Biochemist: Which surface does this 84-residue minibinder cover on the bacterial ribosomal silencing factor RsfS?

Target: MREQAIDTQEQARLAFEACIDKKGQDIRLLGVGDLTIVAEYFVICTALSPQQARGIAEAVRHTLKEKCGRLPLAIEGGDSGWWVLVDYGDFICHIFLEEARQYYAIEQTWADARELAKFDARLLRKAE

Starting binder: DLYELFKYLLSKSGSGSMLLEILKFRSTLHQVVELLKEYIEEESDGGDEEAEELIEELDEFYEEMNEEIDEVVIEFKERRRRRR

Here is the predicted structure of the unmutated complex.
Amino acid sequence: MREQAIDTQEQARLAFEACIDKKGQDIRLLGVGDLTIVAEYFVICTALSPQQARGIAEAVRHTLKEKCGRLPLAIEGGDSGWWVLVDYGDFICHIFLEEARQYYAIEQTWADARELAKFDARLLRKAE
Amino acid sequence: DLYELFKYLLSKSGSGSMLLEILKFRSTLHQVVELLKEYIEEESDGGDEEAEELIEELDEFYEEMNEEIDEVVIEFKERRRRRR
């Protein structure tokens, strides 16, 4: 059985799911190709600590390597953990501390983007 | 000038850290443009034709800057691929 090529949108979705698996908060998958030539998709995720931000970035890297055989072109911001960027070329994963996400106002910058998926881990909390 | 500055900095950097800085700049530029638009709206009655024209010019400025920033980012990414 031969591995089939996974298109870019599905690869971005796998990155989105990796963020969920690592308990990322307020995770969104956006189609941005109509707004910029930089990438086709953004995955945006909030981390609660620099350690979690780095862990989410590593989970994204691991998932894309294992399922798609892809490595990122670059990972930036990992030392600080404030805004960690995992650049695959045709999509980019952004992992923010909450304060950084609010400071850069990402929702306003990309408000016109098509939202392909959204996940809020707090909505899945079952403890009462 | 801004395009030439980024292109110069990217040509000298040689690292991927410049992409994050360019994206930070883009987000900051957007916030500044939106703040100026809000200021213009607050100084007018919301029906001022000159205010509406200034807001449109700010939107056009932002779009033009984004196109230039996008081209710089793409060139940066292409240079990294070609060096490999």

Structural biologist: Its second and third helices cover the target's sheet around W83 and L85, the loop from T36 to V38, and a helical patch around Y104. Every structure and change in binding we discuss is computed, not measured.

Biochemist: The first step is L19W+K77I. Binder L19 rests on target L85 and D87, while K77 forms a salt bridge with target D87 and hydrogen-bonds to the target backbone at V38 and G89. What is the effect?

Structural biologist: Very unfavourable: predicted binding suffers badly, and no reliable bound arrangement emerges. Tryptophan may crowd the sheet, and isoleucine cannot make lysine's polar contacts, but either could be responsible.

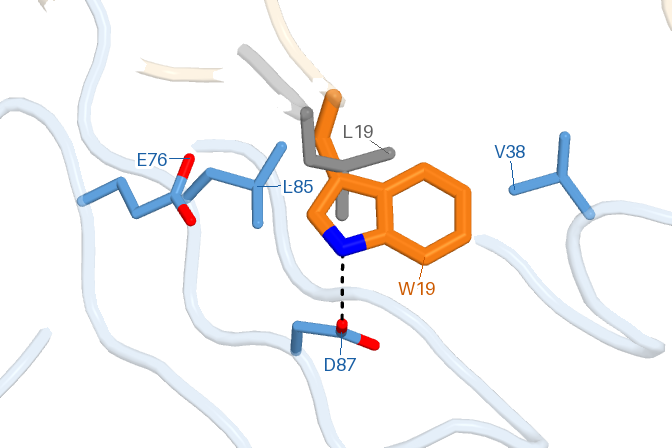
L19W beside target E76, L85 and D87, with the old side chain gray, the new one orange and target residues blue. The close-ups each come from a single predicted structure, whose polar contacts are dashed; some don't hold up in repeat predictions, and the text doesn't count them.

Biochemist: Is K24R+D70W bad news? Binder K24 lies against target W83 and Y104, and D70 hydrogen-bonds to target T36 and the I37 backbone.

Structural biologist: Yes, predicted binding falls steeply, and the binder's placement becomes uncertain. A bulky indole may fit poorly against that loop, though the arginine could contribute.

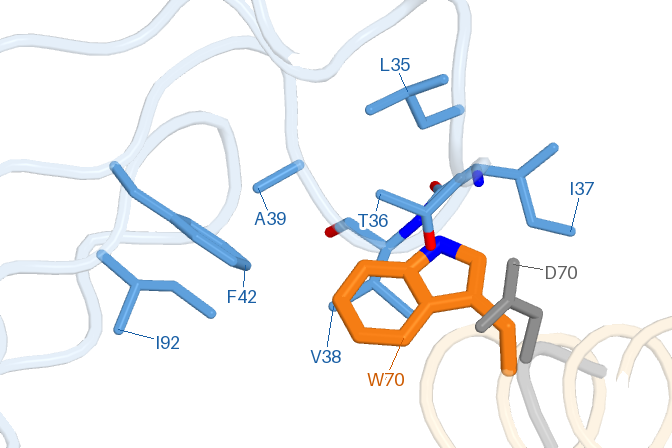
D70W laid onto the parent's pose, near target T36, I37 and V38.

Biochemist: Binder L20 nestles against target E76, W83 and L85, with a backbone hydrogen bond to E76. Does L20P strengthen or weaken binding?

Structural biologist: It is predicted to weaken it greatly, leaving no convincing complex. Proline has no amide hydrogen to donate, so it probably sacrifices that bond along with leucine's packing.

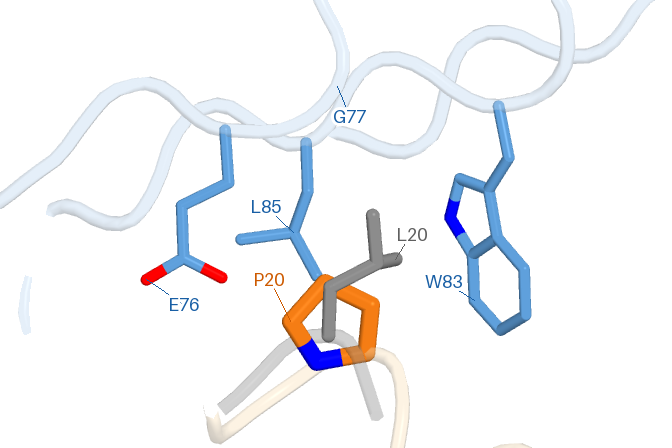
L20P beside target E76, W83 and L85.

Biochemist: With D70E, is binding tightened or loosened? Besides its hydrogen bonds, the binder's aspartate touches target T36, I37 and V38.

Structural biologist: Greatly tightened in the prediction, so this becomes the parent. Glutamate keeps both bonds but leaves target V38. Binder L23 now reaches V38, and binder V73 and K77 engage target I37, while binder L19 loses its sheet packing and K77 its salt bridge. The extra methylene may let the helices settle better around the loop.

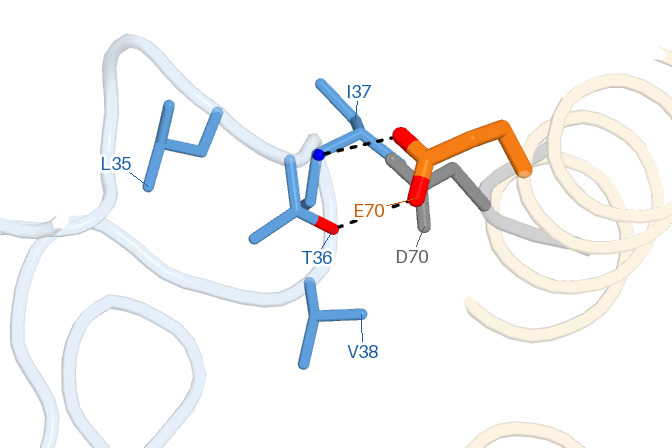
D70E beside target T36, I37 and V38.

Biochemist: Where does K24S+E34Q stand against this parent? Binder K24 leans on target W83 and Y104, whereas E34 only grazes target Q108.

Structural biologist: Far below it in predicted binding, with no dependable placement. Serine probably cannot replace lysine's long aliphatic stem against those rings, although that change is not tested alone.

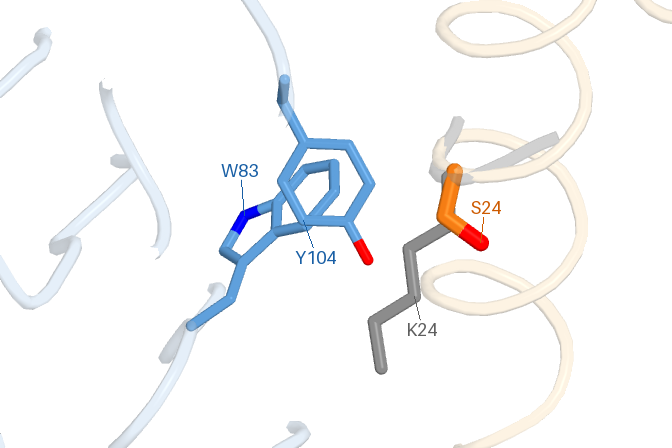
K24S beside target W83 and Y104.

Biochemist: How would you characterise E70D+R80Y? Binder E70 bonds to the target loop, and R80 touches target L73 and pairs with target D87.

Structural biologist: Strongly unfavourable for modelled binding. Aspartate keeps the loop bonds, but binder L23 loses target V38. Tyrosine meets target L73 and A74 without a salt bridge, and binder K77 pairs with D87 instead. Undoing the glutamate gain likely explains at least part of the drop.

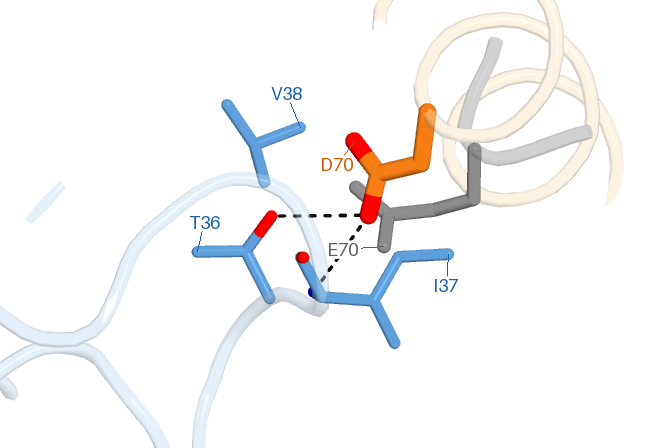
E70D beside target T36, I37 and V38.

Biochemist: Does L19E+L23F spell trouble? Binder L19 bonds through its backbone to target E76, and L23 sits on target V38 and W83.

Structural biologist: Yes, binding is expected to suffer severely. Phenylalanine reaches target F42, W83, L85, I92 and H94, but glutamate lands near the target's acidic E76 and D87. Repulsion may outweigh the added packing, or the ring itself may fit poorly.

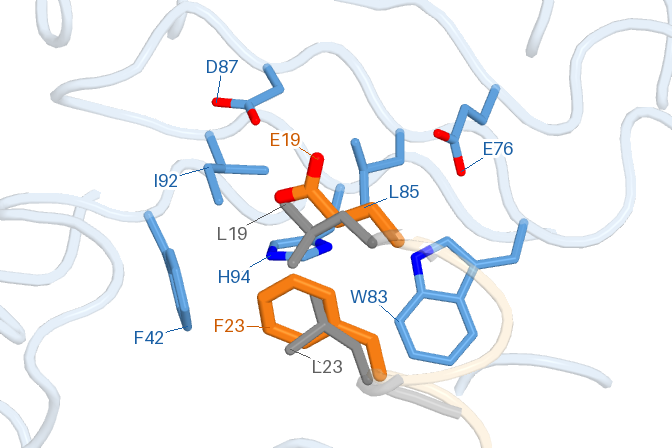
L19E+L23F among target F42, E76, W83, D87 and H94.

Biochemist: Would R26W+Q31N strengthen or weaken binding? Binder R26 hydrogen-bonds to target T36 and touches W110, while binder Q31 lies on target Y104 and A105.

Structural biologist: It is predicted to strengthen it, and both changes carry forward. Tryptophan contacts target V38 and W110, and asparagine bonds to the target's Y104 backbone. Binder H30 and E70 lose hydrogen bonds to target T109 and T36, respectively. Nonpolar burial, the new backbone bond, or both may more than compensate.

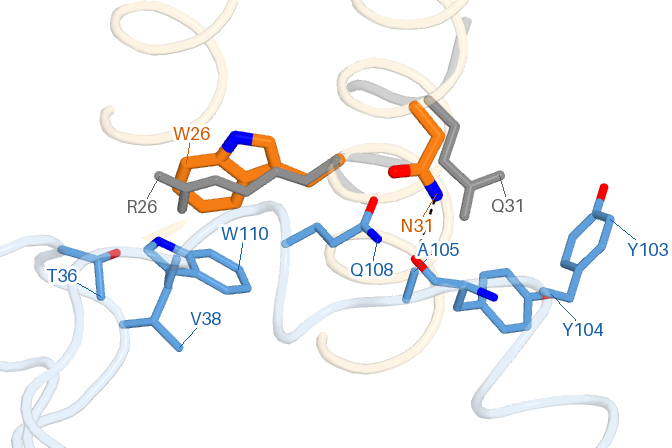
R26W+Q31N near target V38, Y104 and W110.

Biochemist: Does G16S+K77Q tighten or loosen things? Binder G16 skims target A74 and E76, and K77 bonds to the target backbone at I37 and V38.

Structural biologist: It loosens them, going by the prediction. Serine hardly engages the target, glutamine keeps only the V38 bond, and binder L23 slips off V38. Lysine's reach and charge probably suit those backbone carbonyls better.

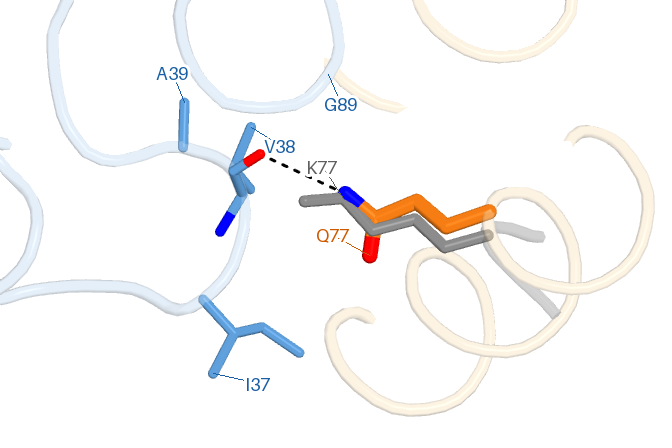
K77Q beside target I37 and V38.

Biochemist: Does M18S+E56A reduce affinity? Binder M18 just brushes target E76, and binder E56 makes no lasting contact.

Structural biologist: No, predicted affinity increases, giving a new parent. Serine hydrogen-bonds to target E76, and binder L19 shifts from target L85 to I92. A small hydroxyl beside the carboxylate is a plausible reason, though alanine could help by stabilising its helix.

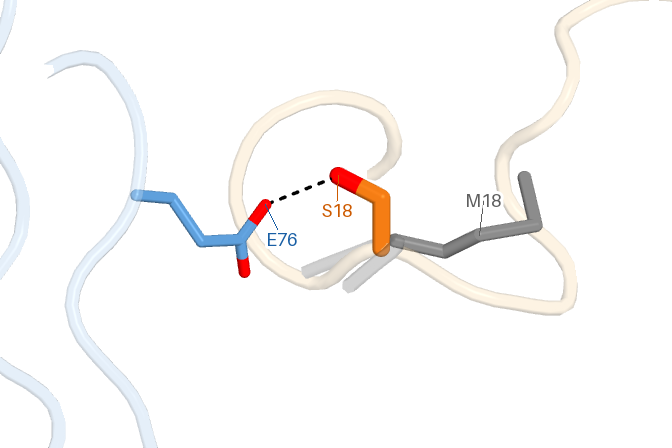
M18S beside target E76.

Biochemist: How does L23H+S27L compare? Binder L23 covers target V38 and W83, and S27 touches target Y104.

Structural biologist: Its computed binding is far below the parent's. Histidine contacts target W83, L85 and H94 but loses V38, while leucine spreads over target W83, Y104, I106 and T109. Burying a polar imidazole may be costly, but this step alone cannot separate the two.

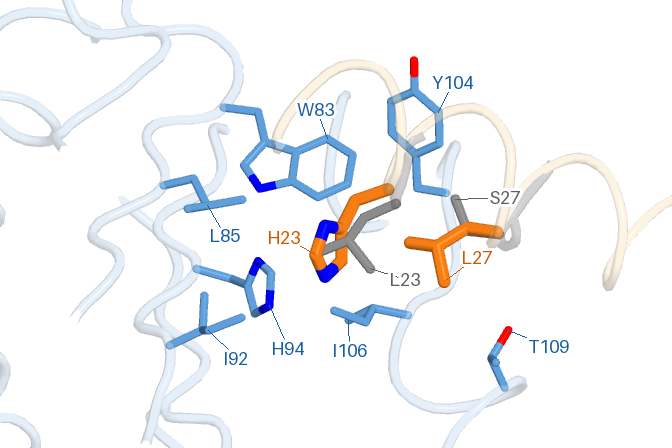
L23H+S27L among target W83, H94, Y104 and I106.

Biochemist: What is the effect of L10V+R80K? Binder L10 has no steady partner on the target, while R80 holds target L73 and D87.

Structural biologist: Unfavourable: predicted binding declines. Lysine scarcely reaches L73 and loses the D87 salt bridge, and binder K77 trades target I37 for G89. Arginine's longer, broader side chain may matter beyond its charge, though valine could also disturb the binder's fold.

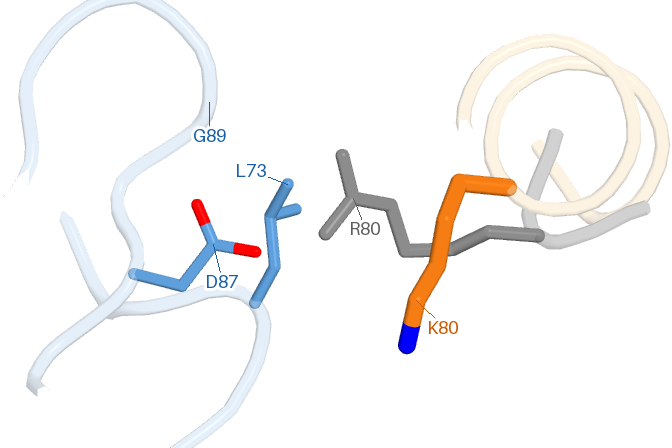
R80K near target L73, D87 and G89.

Biochemist: Is L20M+L23K bad news? Both binder leucines touch target W83, with L20 also on target E76 and L85, and L23 on target V38.

Structural biologist: Yes, expected binding drops sharply, without a trustworthy complex to inspect. Putting lysine's charge into a nonpolar patch is my main suspect, though methionine is not cleared.

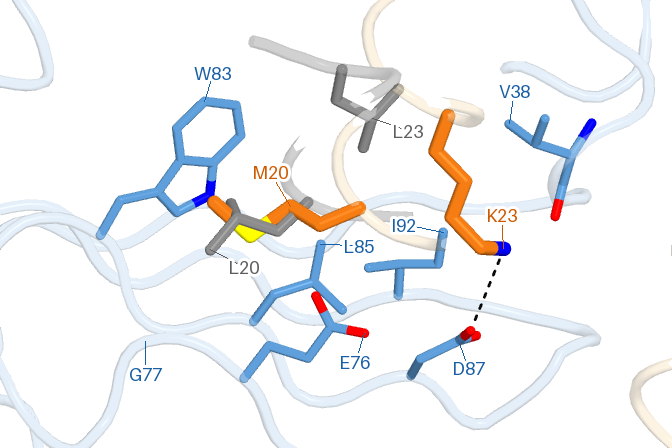
L20M+L23K near target V38, E76, W83 and L85.

Biochemist: And L23K+W26L, stronger or weaker? Binder L23 and W26 share target V38, and touch target W83 and W110, respectively.

Structural biologist: Much weaker, by prediction, and again the binder finds no clear position. The recurring lysine points toward a buried-charge penalty, while shrinking the tryptophan may cost packing too.

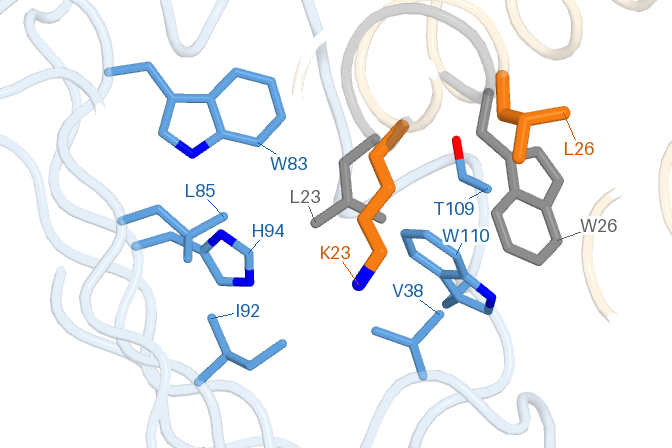
L23K+W26L laid onto the parent's pose, near target V38, W83 and W110.

Biochemist: Is binding tighter or looser with S18R+H30S? Binder S18 bonds to target E76, and H30 rests on target Q108 and T109, bonding to the Q108 backbone.

Structural biologist: Looser, as modelled. Arginine lies against E76 without the hydrogen bond, and the new serine bonds to T109 but gives up Q108. Binder L19 also loses target I92. Any of these losses could contribute.

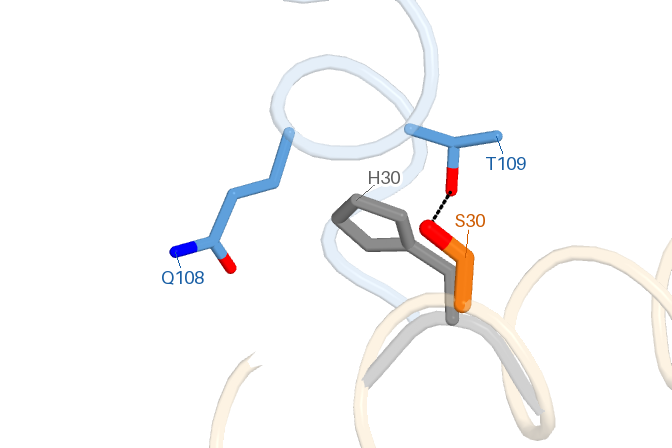
H30S beside target Q108 and T109.

Biochemist: Does G14K+K77H lower affinity? Binder G14 has no regular contact, while K77 grips the target backbone at I37 and V38.

Structural biologist: Yes, computed affinity decreases. The new lysine finds no steady partner, and histidine only grazes I37 and V38. It is probably too short to preserve those hydrogen bonds.

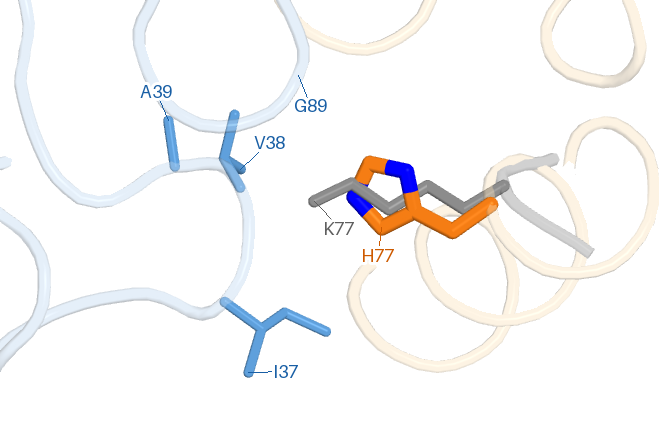
K77H beside target I37 and V38.

Biochemist: Where does S27L alone stand? The binder's serine contacts target Y104.

Structural biologist: About level in predicted binding, so the parent stays. Leucine adds target W83, I106, T109 and W110, and binder H30 regains its T109 bond, so the contacts do not explain the lack of gain. The result does suggest that L23H drove the earlier loss, alone or in combination with this leucine.

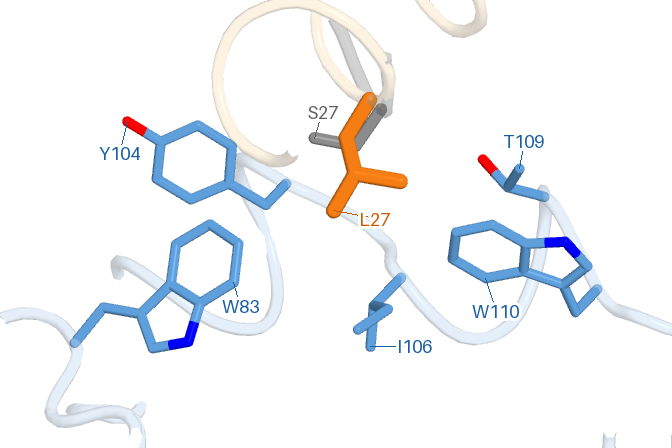
S27L among target W83, Y104, I106, T109 and W110.

Biochemist: Which design comes out best overall?

Structural biologist: The one carrying M18S+R26W+Q31N+E56A+D70E. Its interface is confidently modelled, and its predicted binding is far better than the starting design's.

Final binder: DLYELFKYLLSKSGSGSSLLEILKFWSTLHNVVELLKEYIEEESDGGDEEAEELIAELDEFYEEMNEEIEEVVIEFKERRRRRR

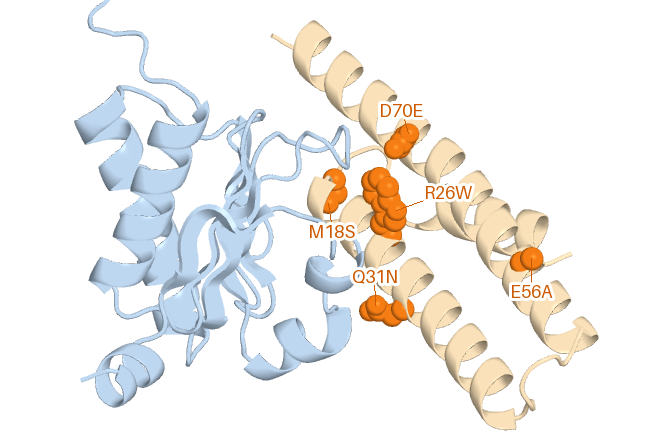
The whole final complex, with the target pale blue, the binder pale orange and side chains that differ from the start as orange spheres.

Biochemist: So what does this target want from a binder?

Structural biologist: The predictions favour a nonpolar centre: binder L19, L20 and L23 over the target's W83, L85, I92 and V38, with the long stem of binder K24 against target W83 and Y104. Binder V73 and I74 cover target I37. The clearest single gain is glutamate rather than aspartate at binder position 70, beside that same loop.

Around the centre, they favour binder W26 against target V38 and W110, a small hydrogen-bonding S18 at target E76, and H30 and N31 bonding to the target backbone at Q108, Y103 and Y104. Long basic side chains complete the rim, with binder K77 reaching the loop backbone and R80 pairing with target D87. These preferences come from paired changes, so each is less certain.

They disfavour proline at binder position 20 and, less directly, acid at 19, polar or charged residues at 23, great bulk at 70, and shorter side chains at 24, 77 and 80. Extra contact alone, as at position 27, need not improve predicted binding.